The nanobody covers a mostly helical surface of the SOS cell division inhibitor from Marinobacter, where hydrophobic side chains lie beside glutamates, an arginine and a short loop. All structures and binding effects described here come from computation rather than measurement.

Target sequence (possibly one domain of the protein): MTENRLDAIDTLIEHLKTALSERDWSEVSRLTRLIPPTVKPVMEALESGELEPEPVRNRLAEIQDFCGRADISAQEAKAEARKALAAINQNRSAARAYQDVSVNPRK

Starting nanobody: QVQLQESGGGLVQPGGSLRLSCAASGSVSGISLMGWYRQPPGKQREWVATISSAGNTNYADSVKGRFAISRDNAKNTVYLQMNDLKPEDTAVYYCNAVQGWVWSWGQGTQVTVSS

This is the structural model for those sequences.
């Protein structure tokens, strides 16, 4: 009983780290939405004195560190997507120029 | 971000009393928990007492019955009344505030219990 709420946080952190390492963004998003309901009972136990403060602080720090790393990874993925879109747009411009010549050969 | 200022530490004989104060300033909205921790010489910082915004108080077993935590919401100040002090209560006492997930600490005030 005493470890159930802290264990739930530890399990969630493990799953979040795995999902991020695999760049499984849908799973990261799903698991991230579980953070508030998983943390809430722990914060309530801290405020009631049922849990000592240091183990709680350590887990919150791990979650905050995860969020920082996830932000960096998302920014990297976004930059990769922008580069791919730029390449697609360049190819579209080249293809359009070629198509215009092909469609209007008698001019 | 809260700023915390402790006061009231000093030298006292065993069996004596001291009252510590901690004033919170800055962005004080949403503080859910305030408390006191202490770091004895050569040891790690340990929890002493907490008081929630609802007024719930909780104490470490080592101080239960001797220490009383209270707060003045109008002044955003928390107090620690320490009675029947013992040499093992000698430590630097730190004020703490929890606001959301942010844990803020004061600079500490020295309490020395010695004959």
């Amino acid at each position: 009983m005493t470890e159930n709420r802290l264990d739930a946080i530890d399990t969630l952190i493990e799953h979040l780290k795995t999902a991020l390492s695999e760049r499984d963004w849908s799973e990261v998003s799903r698991l991230t939405r579980l953070i508030p309901p998983t943390v809430k009972p722990v914060m309530e136990a801290l405020e009631s004195g049922e849990l000592e403060p240091e183990p709680v602080r350590n887990r919150l720090a791990e979650i905050q560190d995860f969020c920082g790393r996830a932000d960096i990874s998302a920014q990297e993925a976004k930059a990769e997507a922008r580069k791919a879109l730029a390449a697609i747009n360049q190819n579209r411009s080249a293809a359009r120029a070629y198509q215009d010549v092909s469609v209007n050969p008698r001019k | 971000q809260v700023q915390l200022q402790e006061s009231g530490g000093g030298l006292v004989q065993p069996g004596g009393s001291l009252r510590l104060s901690c004033a919170a300033s800055g962005s004080v909205s949403g503080i859910s928990l305030m408390g006191w921790y202490r770091q004895p010489p050569g040891k790690q910082r340990e929890w002493v007492a907490t008081i929630s915004s609802a007024g719930n108080t909780n104490y470490a077993d080592s101080v239960k019955g001797r220490f009383a935590i209270s707060r003045d919401n109008a002044k955003n100040t928390v107090y620690l009344q320490m009675n029947d002090l013992k040499p093992e209560d000698t430590a630097v006492y730190y004020c703490n505030a929890v606001q959301g997930w942010v844990w803020s600490w004061g600079q500490g005030t020295q309490v020395t219990v010695s004959s």

Residues are numbered sequentially along each chain, not by an antibody scheme, and belong to the binder unless marked as the target's. At the start, CDR3 residue W101 rests against target I35, V39, L60, I63 and Q64, and W103 against target L46, P53 and R57. In CDR1, S32 hydrogen-bonds to target E47, while L33 contacts target L46 and E47. Framework residues Y37 and W47 meet target P53. Each design is built on and compared with the reference, the best design so far, which is initially the starting nanobody.

S52D, in CDR2, underperforms in silico. The serine only grazes target E47, and the aspartate variant has no reliably modelled binding mode. Repulsion between neighbouring carboxylates is a plausible cause.

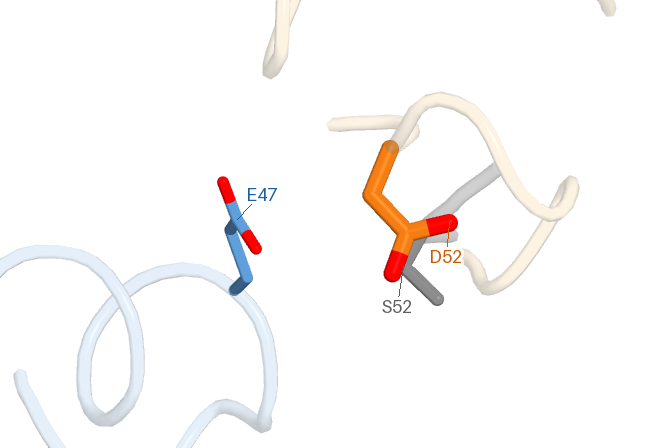
S52D near target E47, with the old side chain in gray, the new one in orange and target residues in blue. Only one of the repeated predictions is pictured each time, with dashes for its possible hydrogen bonds; the description keeps to bonds found in a majority of the models.

S32D/W103Y is a much poorer predicted binder. Its placement on the target is uncertain, so only the old contacts offer clues. The design puts an acid where S32 hydrogen-bonds to target E47, and a smaller, hydroxyl-bearing ring where W103 covers target L46, P53 and R57. Either change could be responsible.

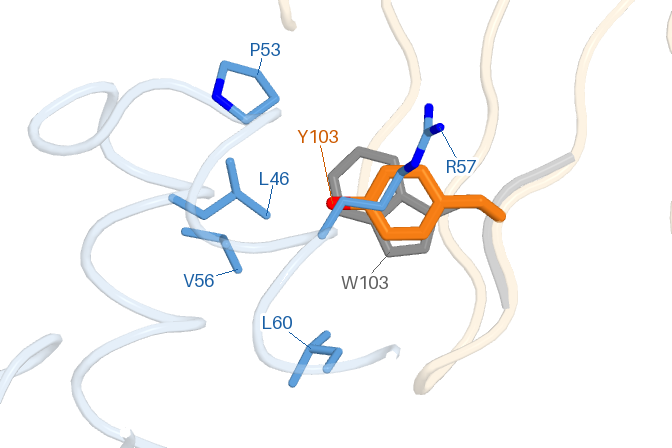
W103Y overlaid on the reference pose, with target L46, P53, V56, R57 and L60.

S32T/V98T is predicted to be deleterious, and yields no dependable model of the complex. Threonine keeps the hydroxyl at 32 but adds a methyl beside target E47. At CDR3 position 98, it makes polar a side chain that brushes target M43. The two effects cannot be separated.

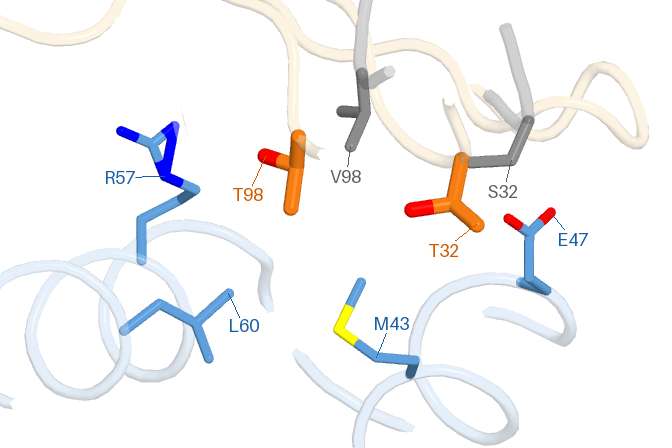
S32T/V98T with target M43, E47, R57 and L60.

L33Y underperforms badly in silico. Leucine lies against target L46 and E47, whereas the tyrosine variant cannot be placed with confidence. The long, rigid ring may not fit that space.

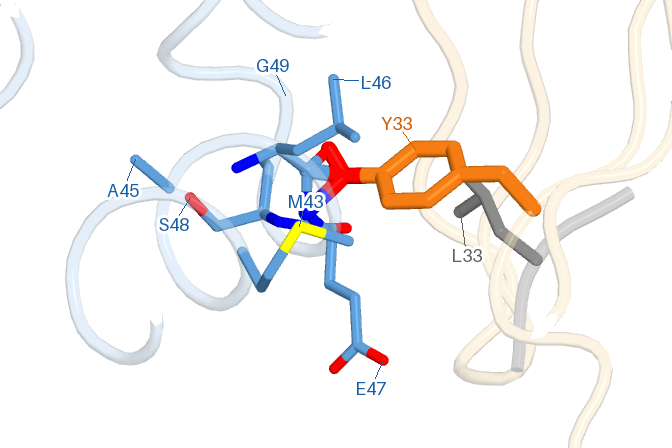
L33Y beside target M43, L46, E47 and neighbouring residues.

N58L/V98A gives a poorer predicted binder, again with an uncertain pose. N58, in CDR2, sits against G49 in the target's loop, where leucine could not hydrogen-bond to exposed backbone. Alanine at 98 has less reach toward target M43. Either could contribute.

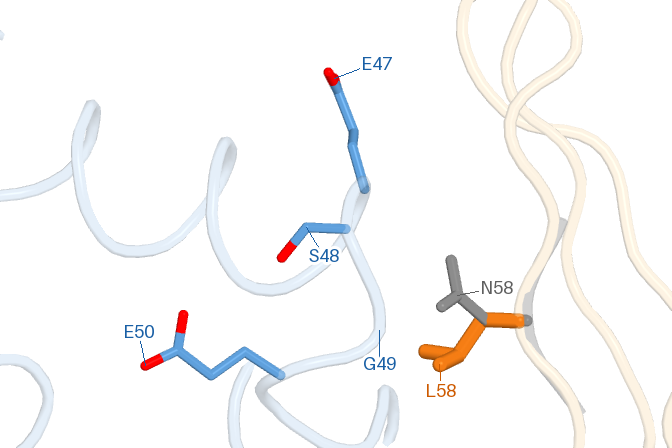
N58L overlaid on the reference pose, with target E47, S48, G49 and E50.

N96L, in CDR3, outperforms the reference in silico. Neither side chain makes a steady contact with the target, but hydrogen bonds appear elsewhere: from Y37 to target E54, and from S52 and N56 to the backbone of target E47. The effect seems indirect, perhaps because leucine settles the surrounding binder side chains. N96L is carried forward.

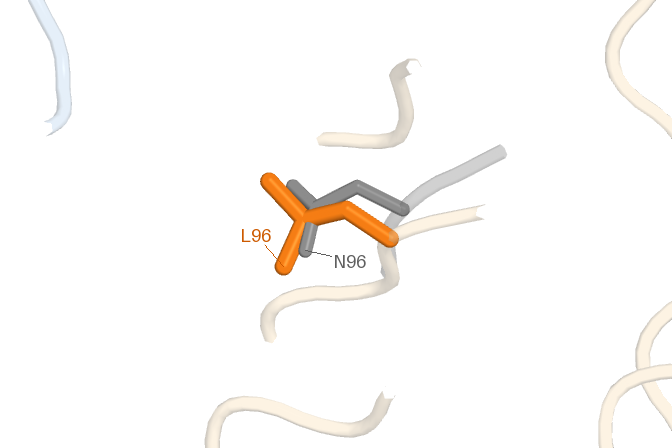
N96L, with no target residue close enough to be drawn.

W103F is predicted to be neutral. Tryptophan now spans target L46, P53, R57 and L60, and the smaller ring retains only P53 and R57. N56 also loses its bond to the target E47 backbone, but Y37 and L96 gain contact with target P53, which may compensate. The reference keeps W103.

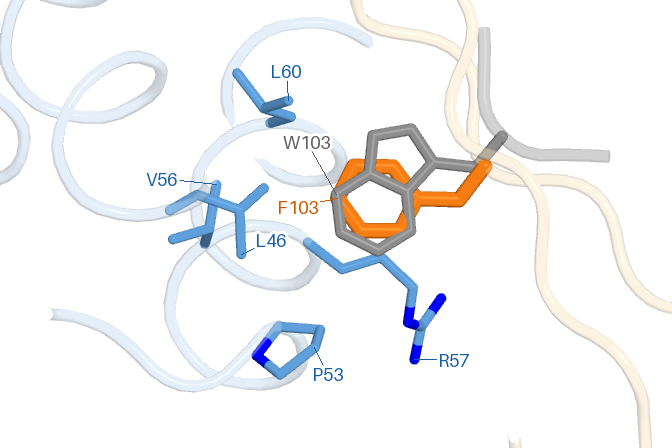
W103F with target L46, P53, V56, R57 and L60.

With T50W, in CDR2, the nanobody is a far poorer predicted binder. Threonine just reaches target P53, and no credible complex emerges with tryptophan. A light contact evidently need not mean there is room for a large ring.

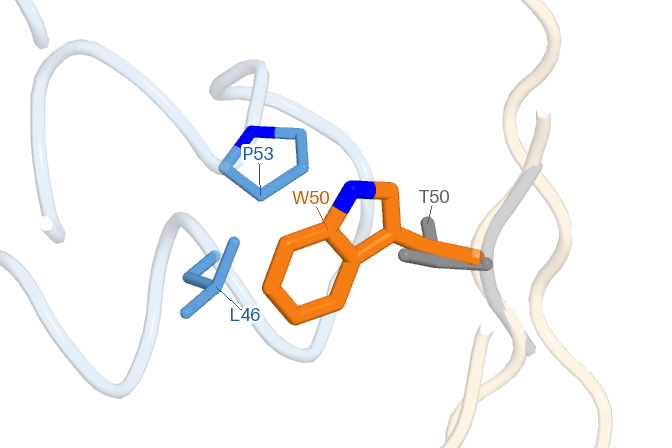
T50W overlaid on the reference pose, with target L46 and P53.

S52T underperforms in silico. Threonine still touches target E47 but loses the serine's hydrogen bond to its backbone, and the binder shifts. L33, Y37 and W47 gain contacts with target E47, P53 and S48 respectively, while the bonds from S32 to target E47 and Y37 to target E54 disappear. The added methyl may crowd the site.

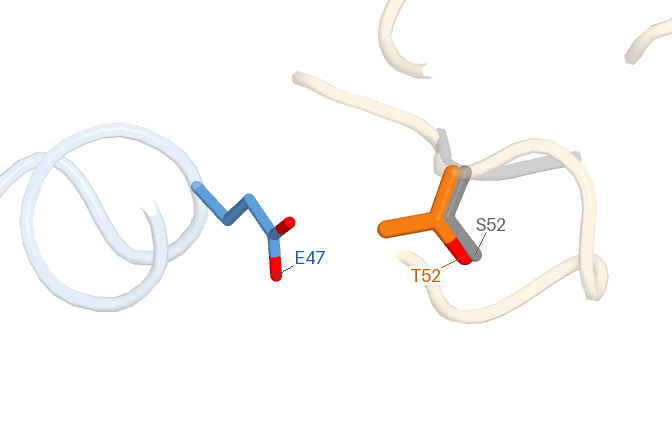
S52T near target E47, with the old binder overlaid on the new pose.

V98G is predicted to be strongly deleterious, and leaves the binding mode unresolved. Valine's slight contact with target M43 hardly explains so large a loss. Glycine may loosen CDR3 or leave a gap between its hydrophobic side chains.

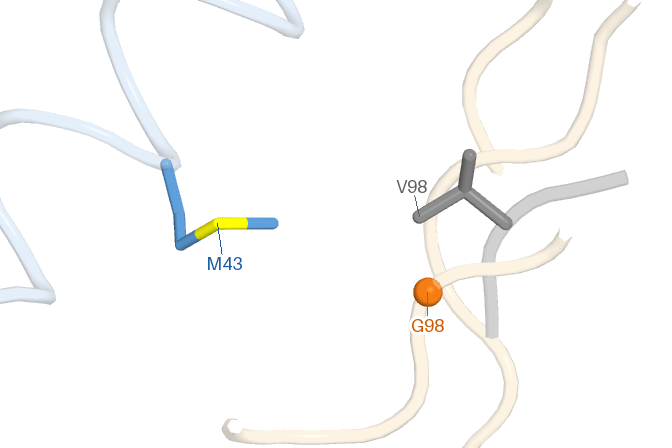
V98G beside target M43.

S32N/L33E falls far short of the reference in silico, with no trustworthy pose. It replaces both the serine bonded to target E47 and the leucine against target L46. A carboxylate seems ill suited to a hydrophobic spot beside a glutamate, though its effect is not isolated.

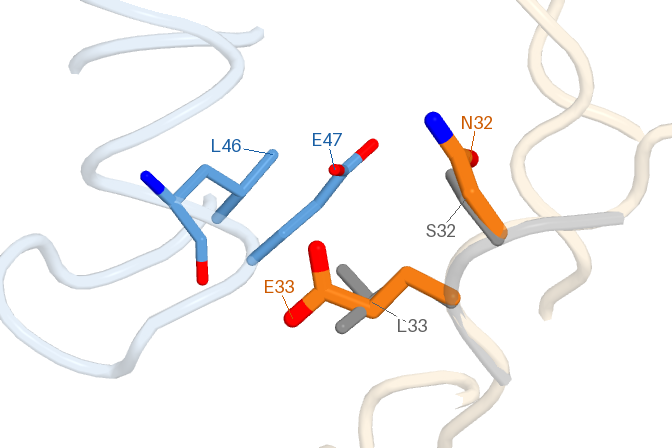
S32N/L33E overlaid on the reference pose, with target L46 and E47.

S32Y/L33N is likewise a much poorer predicted binder whose position on the target is unclear. Tyrosine adds bulk where serine meets target E47, and asparagine offers a polar amide to target L46. The loss can occur without added charge, so size or polarity may be enough.

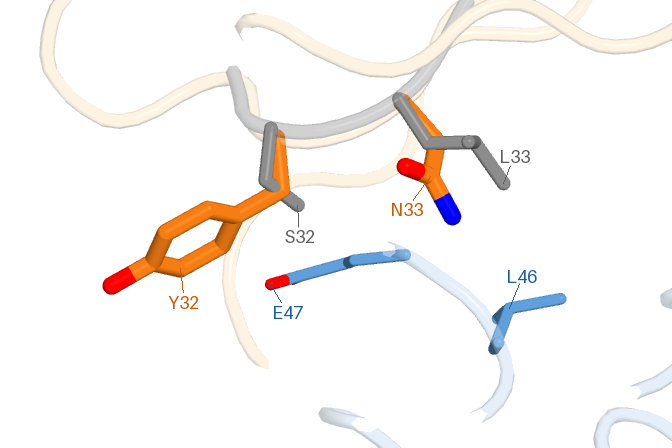
S32Y/L33N overlaid on the reference pose, with target L46 and E47.

S32I is predicted to be deleterious. Isoleucine cannot make the serine's hydrogen bond to target E47, and only skims that residue and target M43. S52 and N56 also lose their bonds to the target E47 backbone, and N56 leaves target S48. In this pose, S32 appears to support the polar contacts of CDR2.

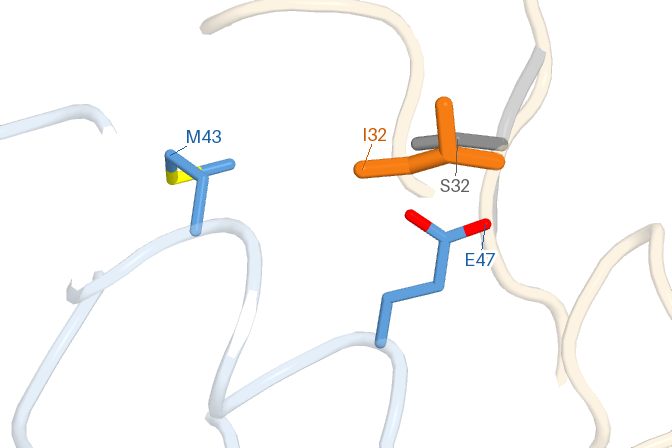
S32I with target M43 and E47.

W101Y performs about as well as the reference in silico. Tryptophan contacts target I35, V39, L60 and I63, while tyrosine keeps V39 and picks up target M43. This hydrophobic patch seems to accept either aromatic ring. W101 is retained.

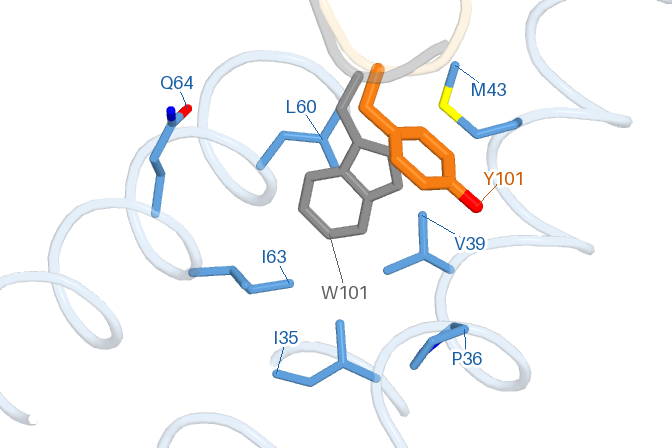
W101Y with target I35, P36, V39, M43, L60, I63 and Q64.

S52G makes a better predicted binder. The contacts do not explain why: glycine gives up the serine's bond to the target E47 backbone and is left in marginal contact, N56 loses its bond to the same backbone, and W101 leaves target I63. Since aspartate and threonine both fare worse than serine, relief of crowding is one possibility. The reference becomes N96L/S52G.

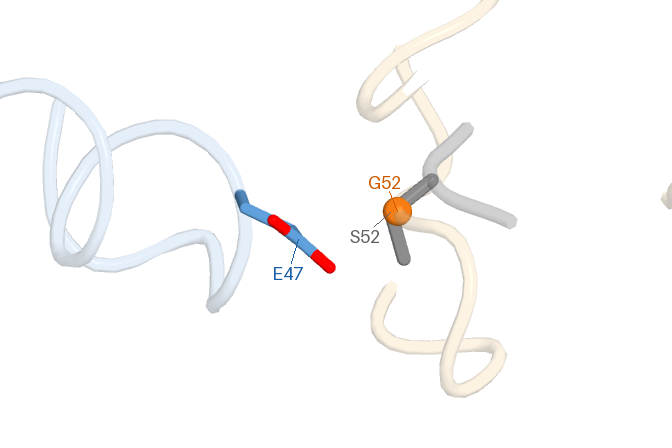
S52G near target E47.

On this background, W103F is again predicted to be neutral. Phenylalanine keeps target R57 and L60 but releases L46 and P53. T50 gains contact with target P53, and Y37 loses its packing against target E54. The full indole seems dispensable, but the reference is unchanged.

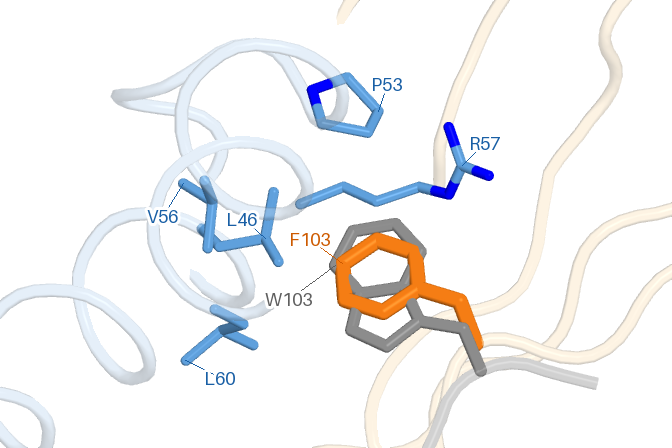
W103F on the N96L/S52G background, with target L46, P53, V56, R57 and L60.

G52H underperforms by a wide margin in silico. Where glycine scarcely meets target E47, histidine leaves no convincing pose. Although an imidazole can pair with glutamate, the result fits the idea that position 52 has little room.

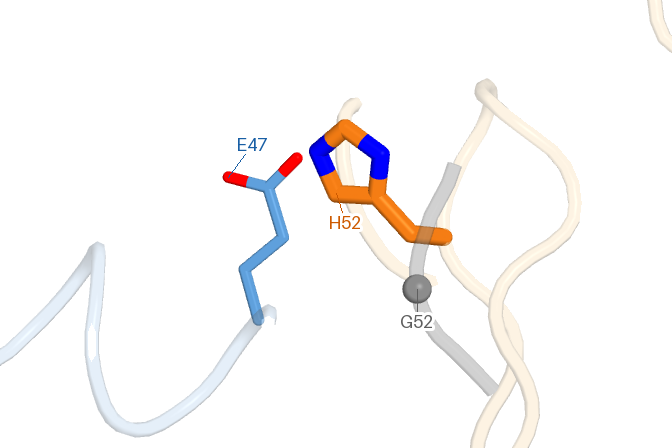
G52H near target E47.

V98I/W103F leaves predicted binding essentially unchanged. Isoleucine lightly touches target M43 and L46, and phenylalanine keeps the tryptophan's partners while adding target V56. The binder shifts, bringing L33 against target E47 and moving W47 from target E52 to S48 and G49, while Y37 loses its hydrogen bond and packing with target E54. Gains and losses apparently cancel, and neither mutation is kept.

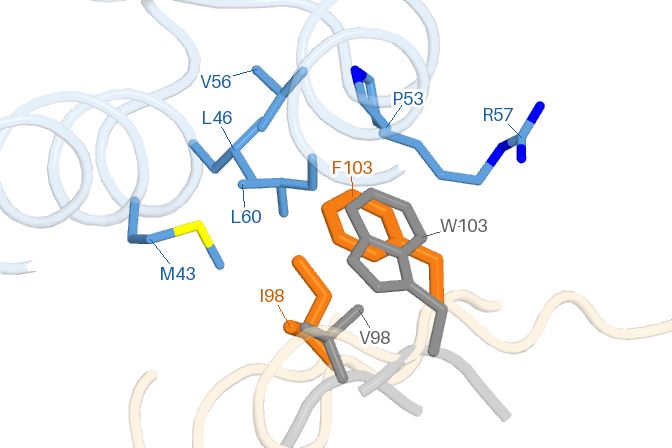
V98I/W103F with target M43, L46, P53, V56, R57 and L60.

V98Y/W103L is predicted to be beneficial. Tyrosine sits against target M43 and L60, where valine only brushed M43. Leucine gives up target P53 but contacts target L46, V56, R57 and L60, and its backbone hydrogen-bonds to target R57. The pose shifts, with the same changes at L33, Y37 and W47 as in V98I/W103F, so those alone are unlikely to explain the gain. A larger residue at 98 and a smaller one at 103 may fill the hydrophobic surface better together, but neither is tested alone. Both are carried forward.

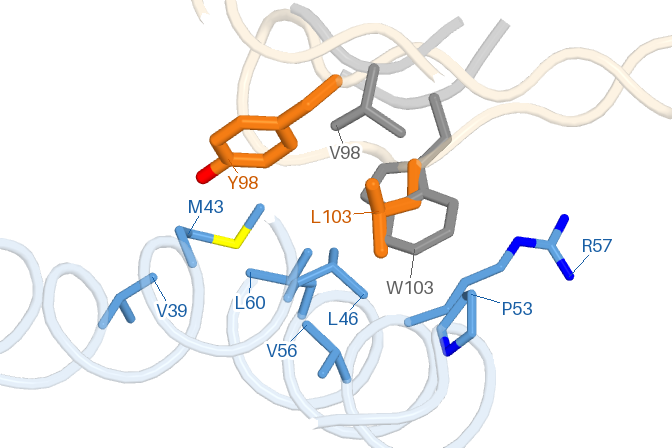
V98Y/W103L with target V39, M43, L46, P53, V56, R57 and L60.

The best design overall is S52G/N96L/V98Y/W103L, a far better predicted binder than the starting nanobody, with a confidently modelled interface.

Final sequence: QVQLQESGGGLVQPGGSLRLSCAASGSVSGISLMGWYRQPPGKQREWVATIGSAGNTNYADSVKGRFAISRDNAKNTVYLQMNDLKPEDTAVYYCLAYQGWVLSWGQGTQVTVSS

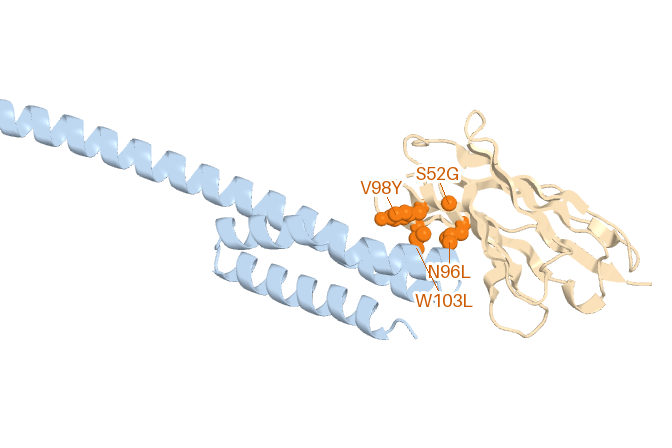
The final complex, with the target in pale blue, the binder in pale orange and side chains that differ from the start as orange spheres.

On this target, the predictions favor hydrophobic CDR3 side chains across the helices. Position 101 takes an aromatic residue, with tyrosine tolerated; the final tryptophan covers target I35, P36 and V39, and its backbone bonds to target Q64. Y98 and L103 are favored as a pair over target M43, L46, V56, R57 and L60. Leucine is preferred to asparagine at 96, and in the final model it joins Y37 and W105 around target P53, with W105 also bonding to target E54.

Around target E47, the predictions favor compact, uncharged residues. T50 and N58 hydrogen-bond to its backbone, and N56 and the backbone of G52 also bond to this glutamate. L33 lies against target L46 and E47, and W47 covers target S48 and G49. Serine remains the safest choice at 32, although it is not among the final contacts. The changes to avoid are acids near target E47, large rings at 33, 50 or 52, and shrinking 98 to glycine. Polar replacements for L33 also look unfavorable, though they are only seen alongside mutations at 32.